# Fitting a nanobody to a strand and a loop of Immunity protein 51

An exposed β-strand poses a mixed chemical problem. Its backbone offers hydrogen bonds, while its side chains present hydrophobic and charged groups side by side. The site on this target, Immunity protein 51 from Actinomycetes, combined such a strand with an acidic loop and hydrophobic helix residues. All structures and binding effects described here were computed, not measured.

Target sequence: MPFLVVERDQFVARFPASPADDLEQLEDQDFYVTLTGGPTYYATVMTLGAIDAALRRWAVTGEAAGGRYFFTTDLVITPRPGLTAMIDAIEGLVREGEIGGACQVIPDPT

Starting nanobody (VHH): QVQLQESGGGLVQAGGSLRLSCAASGRNSDFGAMAWFRQTPGKEREFVAAIDDRGDLKLYADSVKGRLTISRGNAKNTVSLQMNVLKPDDTAVYYCAASDRLSYSKWDYWGQGTQVTVSS

Structure prediction before any mutation:
Amino acid sequence: MPFLVVERDQFVARFPASPADDLEQLEDQDFYVTLTGGPTYYATVMTLGAIDAALRRWAVTGEAAGGRYFFTTDLVITPRPGLTAMIDAIEGLVREGEIGGACQVIPDPT
Amino acid sequence: QVQLQESGGGLVQAGGSLRLSCAASGRNSDFGAMAWFRQTPGKEREFVAAIDDRGDLKLYADSVKGRLTISRGNAKNTVSLQMNVLKPDDTAVYYCAASDRLSYSKWDYWGQGTQVTVSS
């Protein structure tokens, strides 16, 4: 899986995706977020629609007790799809000092 | 009507640097995004980097991050690519692209390309 990289002033976000993907329609994306001079965090960024779609699918497949709950660590929920919205959310977490409480520190995946 | 023109290509030794530029004519309003692609003979065109109209979001292929830097130029609808620590594998024709609206997958306009050759 190829990786793409978004650069902002305070962080670099690296994520598995193809440039052929419709990045402004993303609804469920994992990010490796490295703060400038700091650690790397793992974040799972999803829309409410993606969460709902997962729950509906699990009701058919039997996962998560037939879709009775949604649980993941390091979850960040955005109201709108797309790379821009997801990166803006990550930036908000970084600027507010919230990312360390919301997401786990991991080794740099480079 | 809209034309993108690349400049700054050429021959450079491995480890050297080049700066590519691209400027648009025939358009007064901002593009949603601008990008660089590259192509070697016999291969598909490869995404290199993209930038939104304000320069706030810079997107890179993982393979070039840290060596190539995309930025907006001072003039409207311009973009540059700073290329450092160049390797023979960077040899390609580099194309500028632009989109009418913010998109990183749908490119409405393409330049003619500028050759970058990195000698060992």

Residues are numbered sequentially along each chain, not by an antibody scheme. In the starting model, binder K58, Y60 and D62 paired backbone to backbone with target E7, V5 and F3. Binder D62 and K65 formed salt bridges with target R14 and E7, respectively. Each variant was built on and compared with the best design so far, the current lead.

## 1. K106->Y

Binder K106, in CDR3, only grazed target D22. Predicted affinity increased with tyrosine, and this variant became the current lead. Y106 made no lasting contact with the target, so the contacts did not explain the gain.

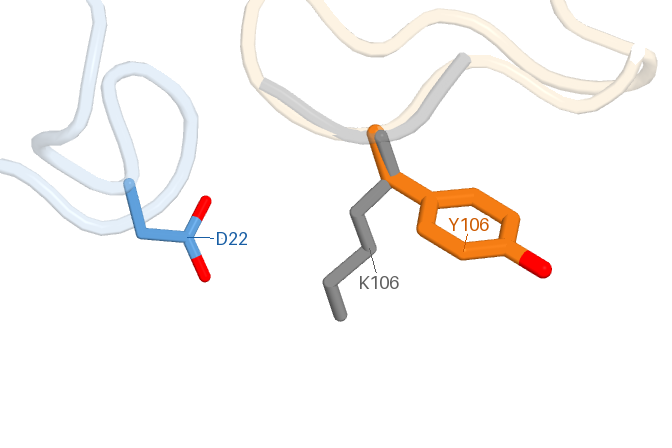
K106->Y near target D22, with the old side chain gray, the new one orange and target residues blue. The close-ups each come from a single predicted structure, whose polar contacts are dashed; the description keeps to bonds found in a majority of the models.

## 2. K58->T

Binder K58, in CDR2, paired its backbone with that of target E7. The threonine variant was predicted to bind much less strongly and was dropped. No reliable complex emerged. Threonine keeps the same backbone groups, so the loss may have reflected the removal of a long, positive side chain near an acidic residue.

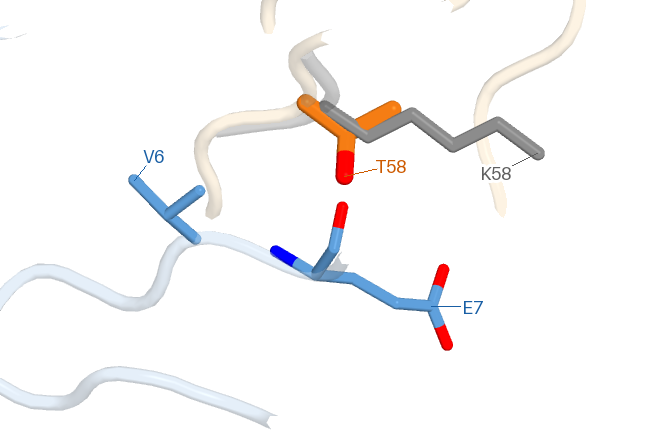
K58->T laid onto the earlier design's pose, with target V6 and E7.

## 3. L57->M

Binder L57, in CDR2, rested against target V6 and I87. With methionine, predicted binding moved in neither direction, and leucine stayed. M57 kept those contacts and also reached target L83, suggesting that this hydrophobic patch accepted a flexible chain without rewarding the extra reach.

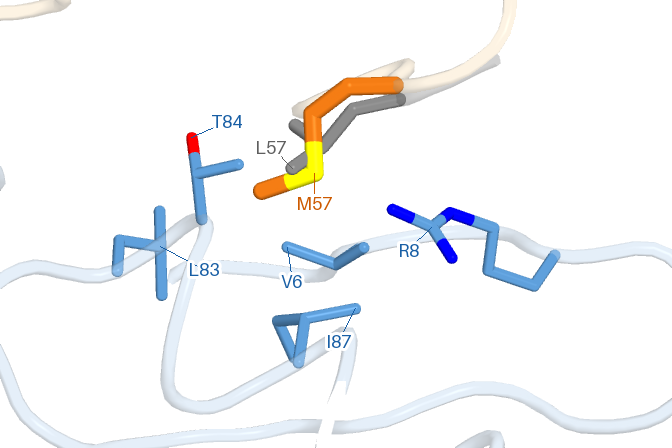
L57->M with target V6, R8, L83, T84 and I87.

## 4. D56->N

Binder D56, in CDR2, hydrogen-bonded through its backbone to target R8. Modelled affinity decreased with asparagine, so aspartate was retained. N56 kept the bond, leaving no change in contacts to account for the decline. Longer-range attraction between aspartate and the arginine may have mattered.

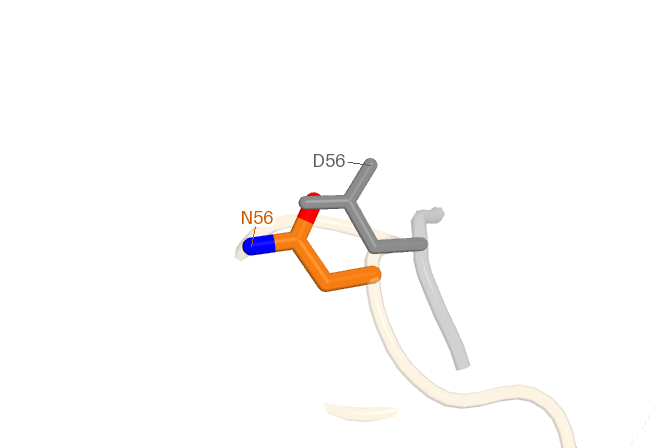
D56->N, with no target residue close enough to be drawn.

## 5. S105->T

Binder S105, in CDR3, brushed the target loop from P19 to L23. The threonine variant was expected to bind about as strongly and was not adopted. T105 hydrogen-bonded to the backbone of target D21, and binder L59 gained contact with target L83, but these additions apparently brought little net benefit.

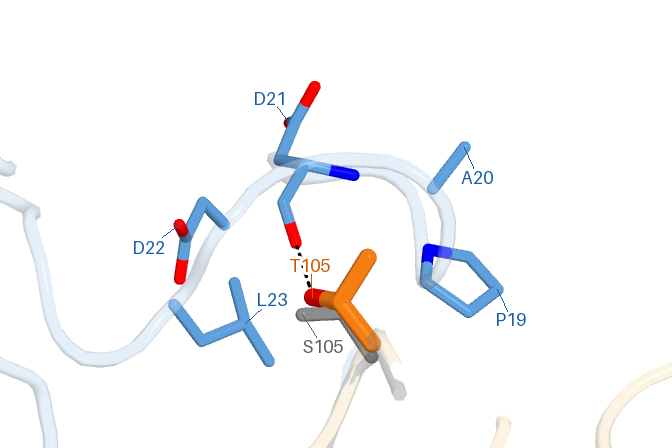
S105->T with target P19, A20, D21, D22 and L23.

## 6. Y104->S

Binder Y104, in CDR3, lay against target E24. Serine sent predicted binding sharply downward and was rejected. The model could no longer place the nanobody with any certainty. Serine keeps a hydroxyl but lacks the ring, so the broad aromatic surface was probably what counted.

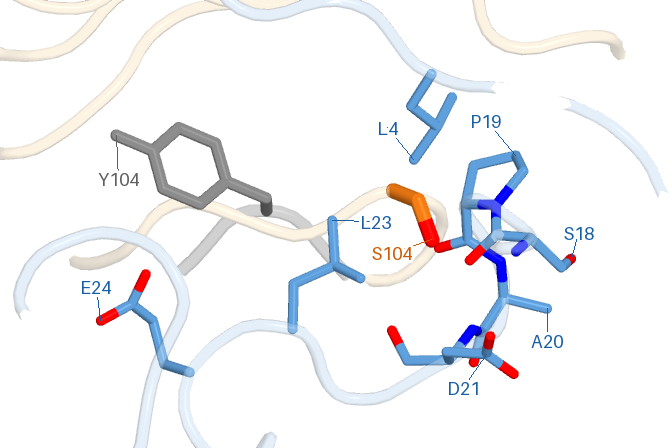
Y104->S laid onto the earlier design's pose, with target residues including L4, P19, L23 and E24.

## 7. L102->K

Binder L102, in CDR3, made only glancing contact with target E24 and T84. Computed affinity was roughly maintained with lysine, and the current lead stood. K102 touched the same residues just as lightly. No salt bridge formed with target E24, which may be why the added charge earned nothing.

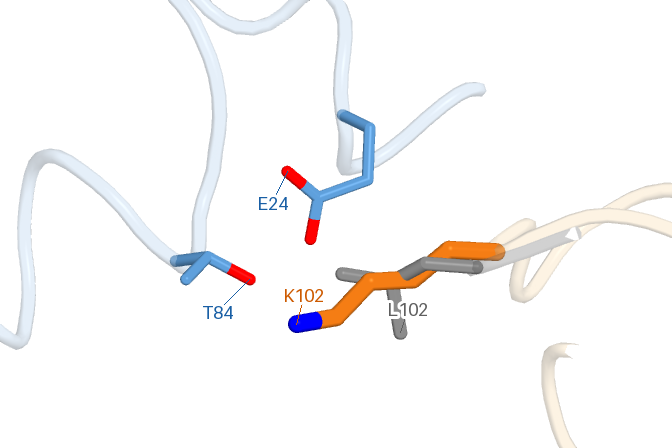
L102->K with target E24 and T84.

## 8. L57->F

Binder L57 sat on the hydrophobic surface of target V6 and I87. The phenylalanine variant was predicted to bind far more weakly and was set aside. It had no dependable binding pose. Since methionine had been tolerated, the likely obstacle was the bulk and rigidity of the ring.

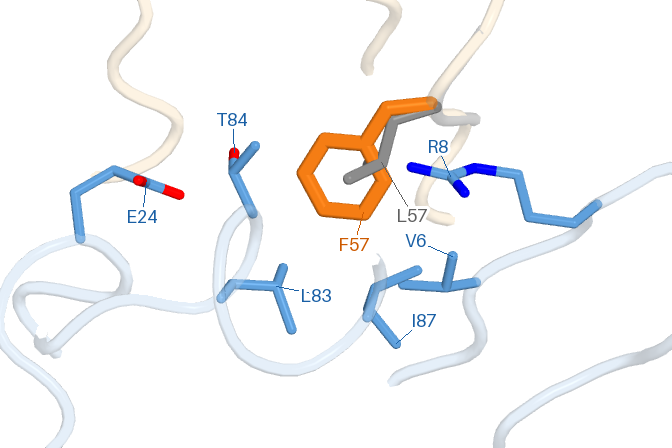
L57->F laid onto the earlier design's pose, with target V6, R8, E24, L83, T84 and I87.

## 9. D56->L/L59->I/Y104->L

Binder D56 bonded through its backbone to target R8, binder L59 in CDR2 packed against target L4 and F15, and binder Y104 leaned on target E24. Together, the substitutions pushed predicted binding steeply downward, and none was kept. The complex could not be modelled convincingly. Losing the aspartate and the aromatic ring echoed variants 4 and 6, but no single substitution could be blamed.

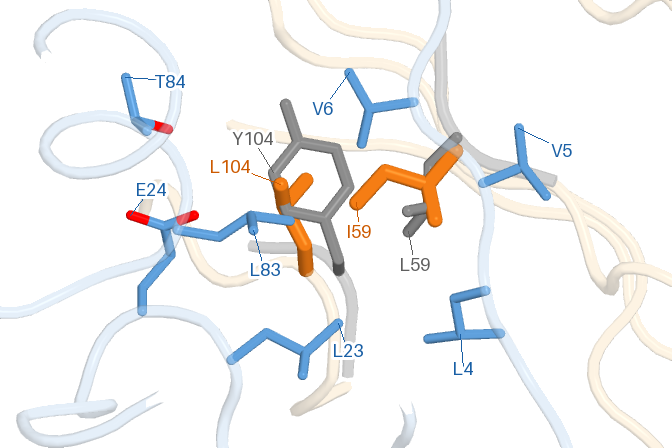
L59->I and Y104->L with target L4, V5, V6, L23, E24, L83 and T84.

## 10. K58->Y

Binder K58 took part in the strand pairing at target E7. Predicted affinity fell greatly with tyrosine, and lysine remained. No trustworthy pose was found. Tyrosine restored the size that threonine lacked, so charge or flexibility seemed more important than bulk.

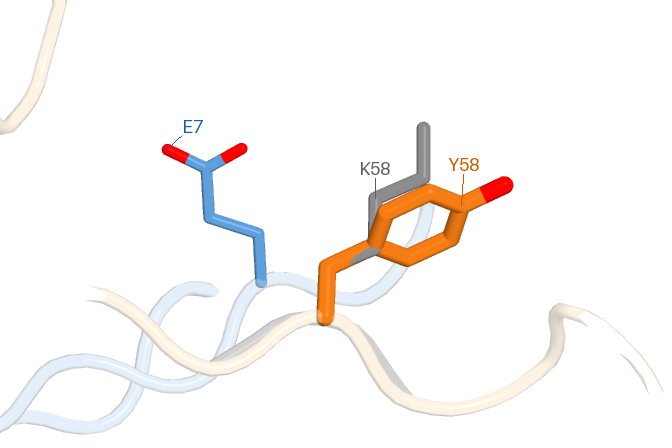
K58->Y with target E7.

## 11. K58->W

Tryptophan next replaced binder K58, the backbone partner of target E7. This variant was expected to bind much less strongly and was discarded. Its placement on the target was also uncertain. Small and large neutral residues had now fared alike, strengthening the case for a flexible, positive side chain.

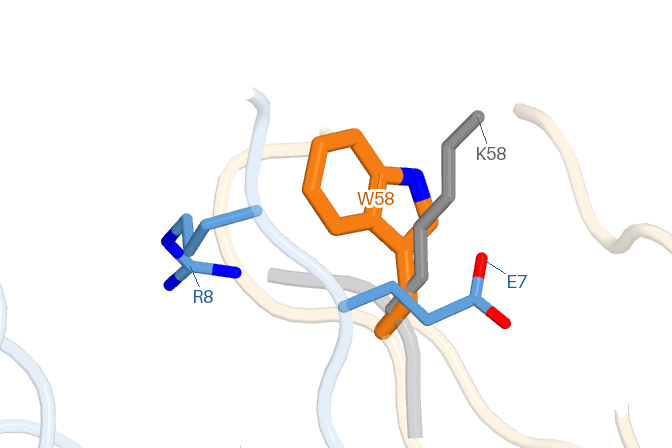
K58->W with target E7 and R8.

## 12. S105->N

Binder S105 skimmed target residues P19 to L23. With asparagine, predicted binding moved upward, and the variant became the current lead, retaining Y106. N105 hydrogen-bonded to the backbone of target A20 and settled against target A20, D21 and D22. Threonine had also made a hydrogen bond, so the advantage probably lay in how closely the longer amide fitted the loop.

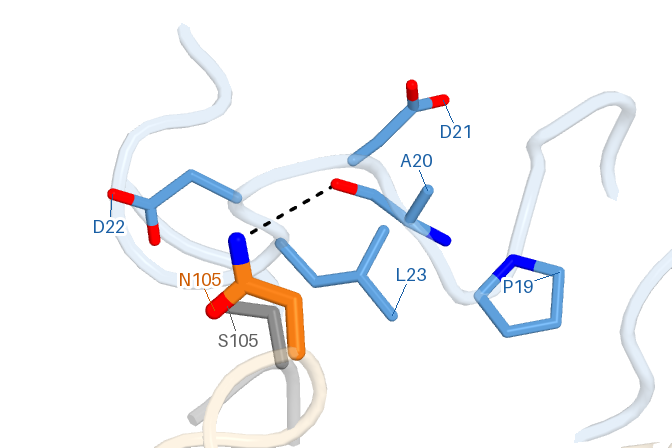
S105->N with target P19, A20, D21, D22 and L23.

## 13. Y104->W

In the current lead, binder Y104 covered target L23 as well as E24. Modelled affinity was essentially maintained with tryptophan, so tyrosine stayed. W104 preserved the packing and added a hydrogen bond to target E24. Either ring apparently supplied enough surface, and the new bond may only have offset the cost of displacing water.

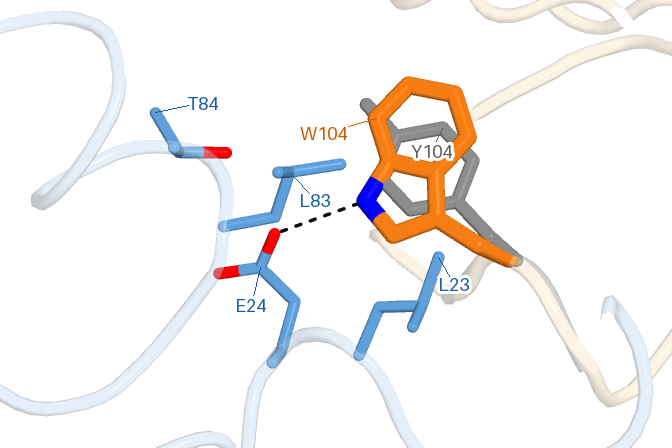
Y104->W with target L23, E24, L83 and T84.

## 14. L102->Y

Binder L102 now packed against target E24. The tyrosine variant was expected to bind much less strongly and was not carried forward. It yielded no credible complex. Slender lysine had been tolerated in the previous lead, suggesting that a rigid ring crowded the site or distorted CDR3.

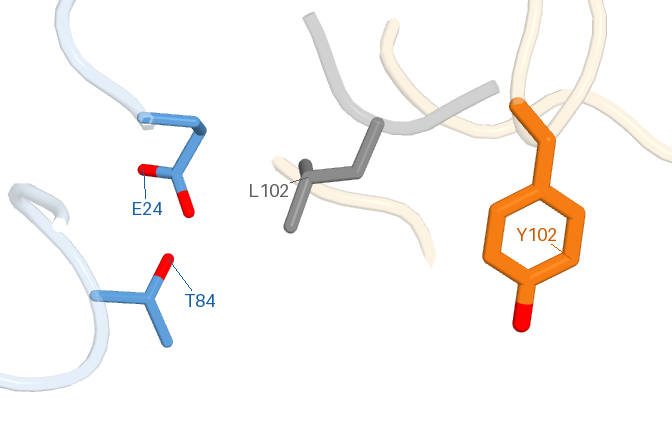
L102->Y laid onto the earlier design's pose, with target E24 and T84.

## 15. N105->D/Y106->K/W107->Y

Binder N105 bonded to the backbone of target A20 and nestled against the loop, while its CDR3 neighbors Y106 and W107 had no persistent target contacts. Predicted binding went sharply downward, and the set was rejected. D105 lost the bond and only grazed target A20 and D21. K106 and Y107 stayed clear of the target, while binder L59 gained contact with target L83. Aspartate cannot replace the amide as a donor and may have been repelled by the acidic loop, but the variant also reversed K106->Y, so the cause remained unresolved.

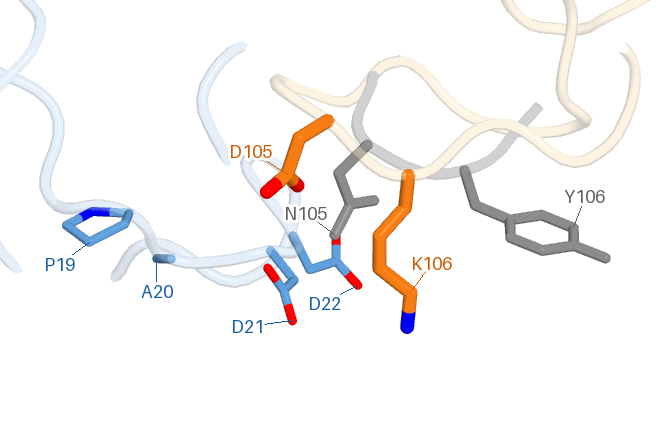
N105->D and Y106->K with target P19, A20, D21 and D22.

## 16. L102->G

Binder L102 rested on target E24. Computed affinity decreased greatly with glycine, and leucine was kept. G102 lost steady contact with the target. Although binder K65 picked up contact with target V12, binder Y104 slipped off target L23, and binder N105 lost its bond to target A20. These wider losses suggested that a side chain at 102 helped hold CDR3 in shape.

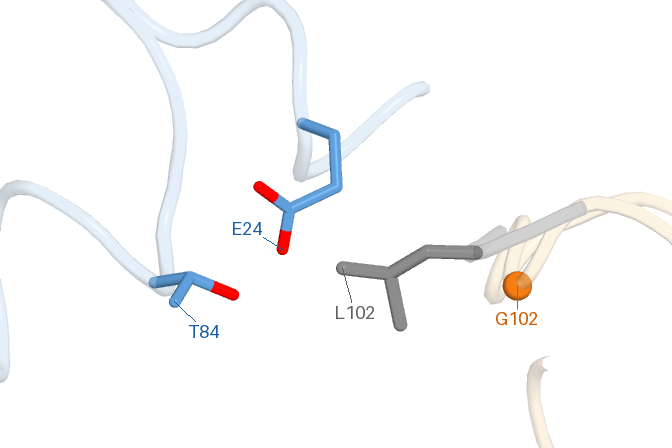
L102->G with target E24 and T84.

## 17. L57->I/K58->R/Y104->W

In the current lead, binder L57 touched target V6 and L83, binder K58 paired with the backbone of target E7, and binder Y104 covered target L23 and E24. The combined variant was predicted to bind more strongly and became the current lead.

I57 packed against target V6 and I87. R58 kept the strand pairing, added a hydrogen bond to the backbone of target E7, and formed salt bridges with target E7 and D9. W104 kept its packing and hydrogen-bonded to target E24, while binder Y60 gained a hydrogen bond to target E7. Arginine's broad, charged tip offered a plausible explanation, especially as Y104->W alone had been neutral. However, neither CDR2 substitution was tested alone, so the gain belonged to the combination.

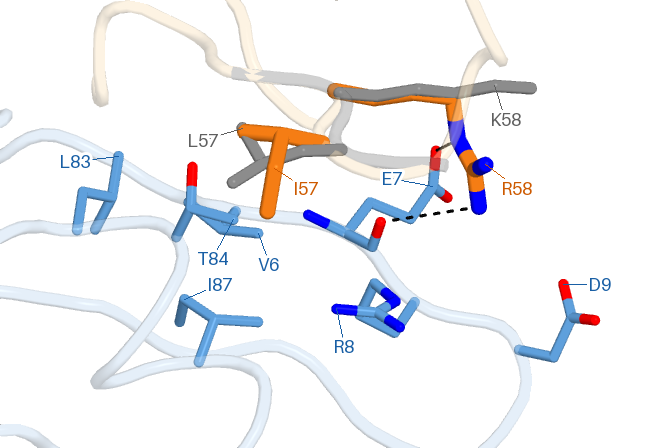
L57->I and K58->R with target V6, E7, R8, D9, L83, T84 and I87.

## What the predictions favored at this site

The best design overall was variant 17, carrying L57->I/K58->R/Y104->W/S105->N/K106->Y. It was predicted to bind far more strongly than the starting nanobody, with a confidently modelled interface.

Final sequence: QVQLQESGGGLVQAGGSLRLSCAASGRNSDFGAMAWFRQTPGKEREFVAAIDDRGDIRLYADSVKGRLTISRGNAKNTVSLQMNVLKPDDTAVYYCAASDRLSWNYWDYWGQGTQVTVSS

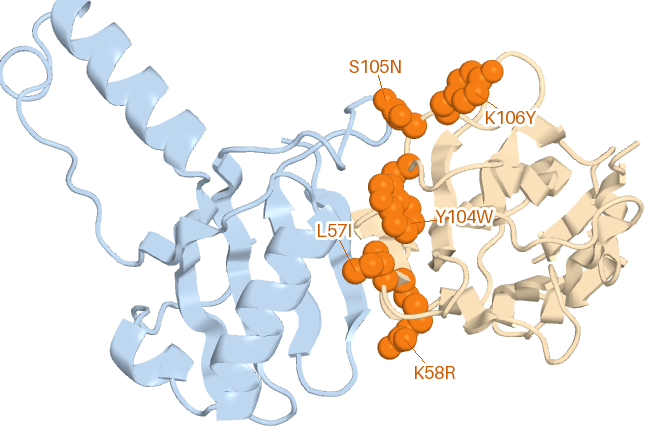
The final complex, with the target pale blue, the binder pale orange and side chains that differ from the start as orange spheres.

The modelled interface rested on strand pairing by binder positions 58, 60 and 62, flanked by the salt bridges of binder D62 and K65. Binder F47 and L59 covered target L4 and, respectively, P19 and F15. Along this strand, the predictions favored aspartate over asparagine at binder position 56, a nonaromatic hydrophobic residue at 57 for target V6 and I87, and a long, positive side chain at 58 near target E7 and D9.

In CDR3, they favored leucine or a tolerated slender chain at 102, an aromatic ring at 104 over target L23 and E24, and asparagine at 105 against the target loop's backbone. Tyrosine was preferred to lysine at 106, for reasons the contacts did not reveal. The predictions argued against rings at binder positions 57, 58 and 102, removing the positive charge at 58, and cutting back the side chains at 102 or 104.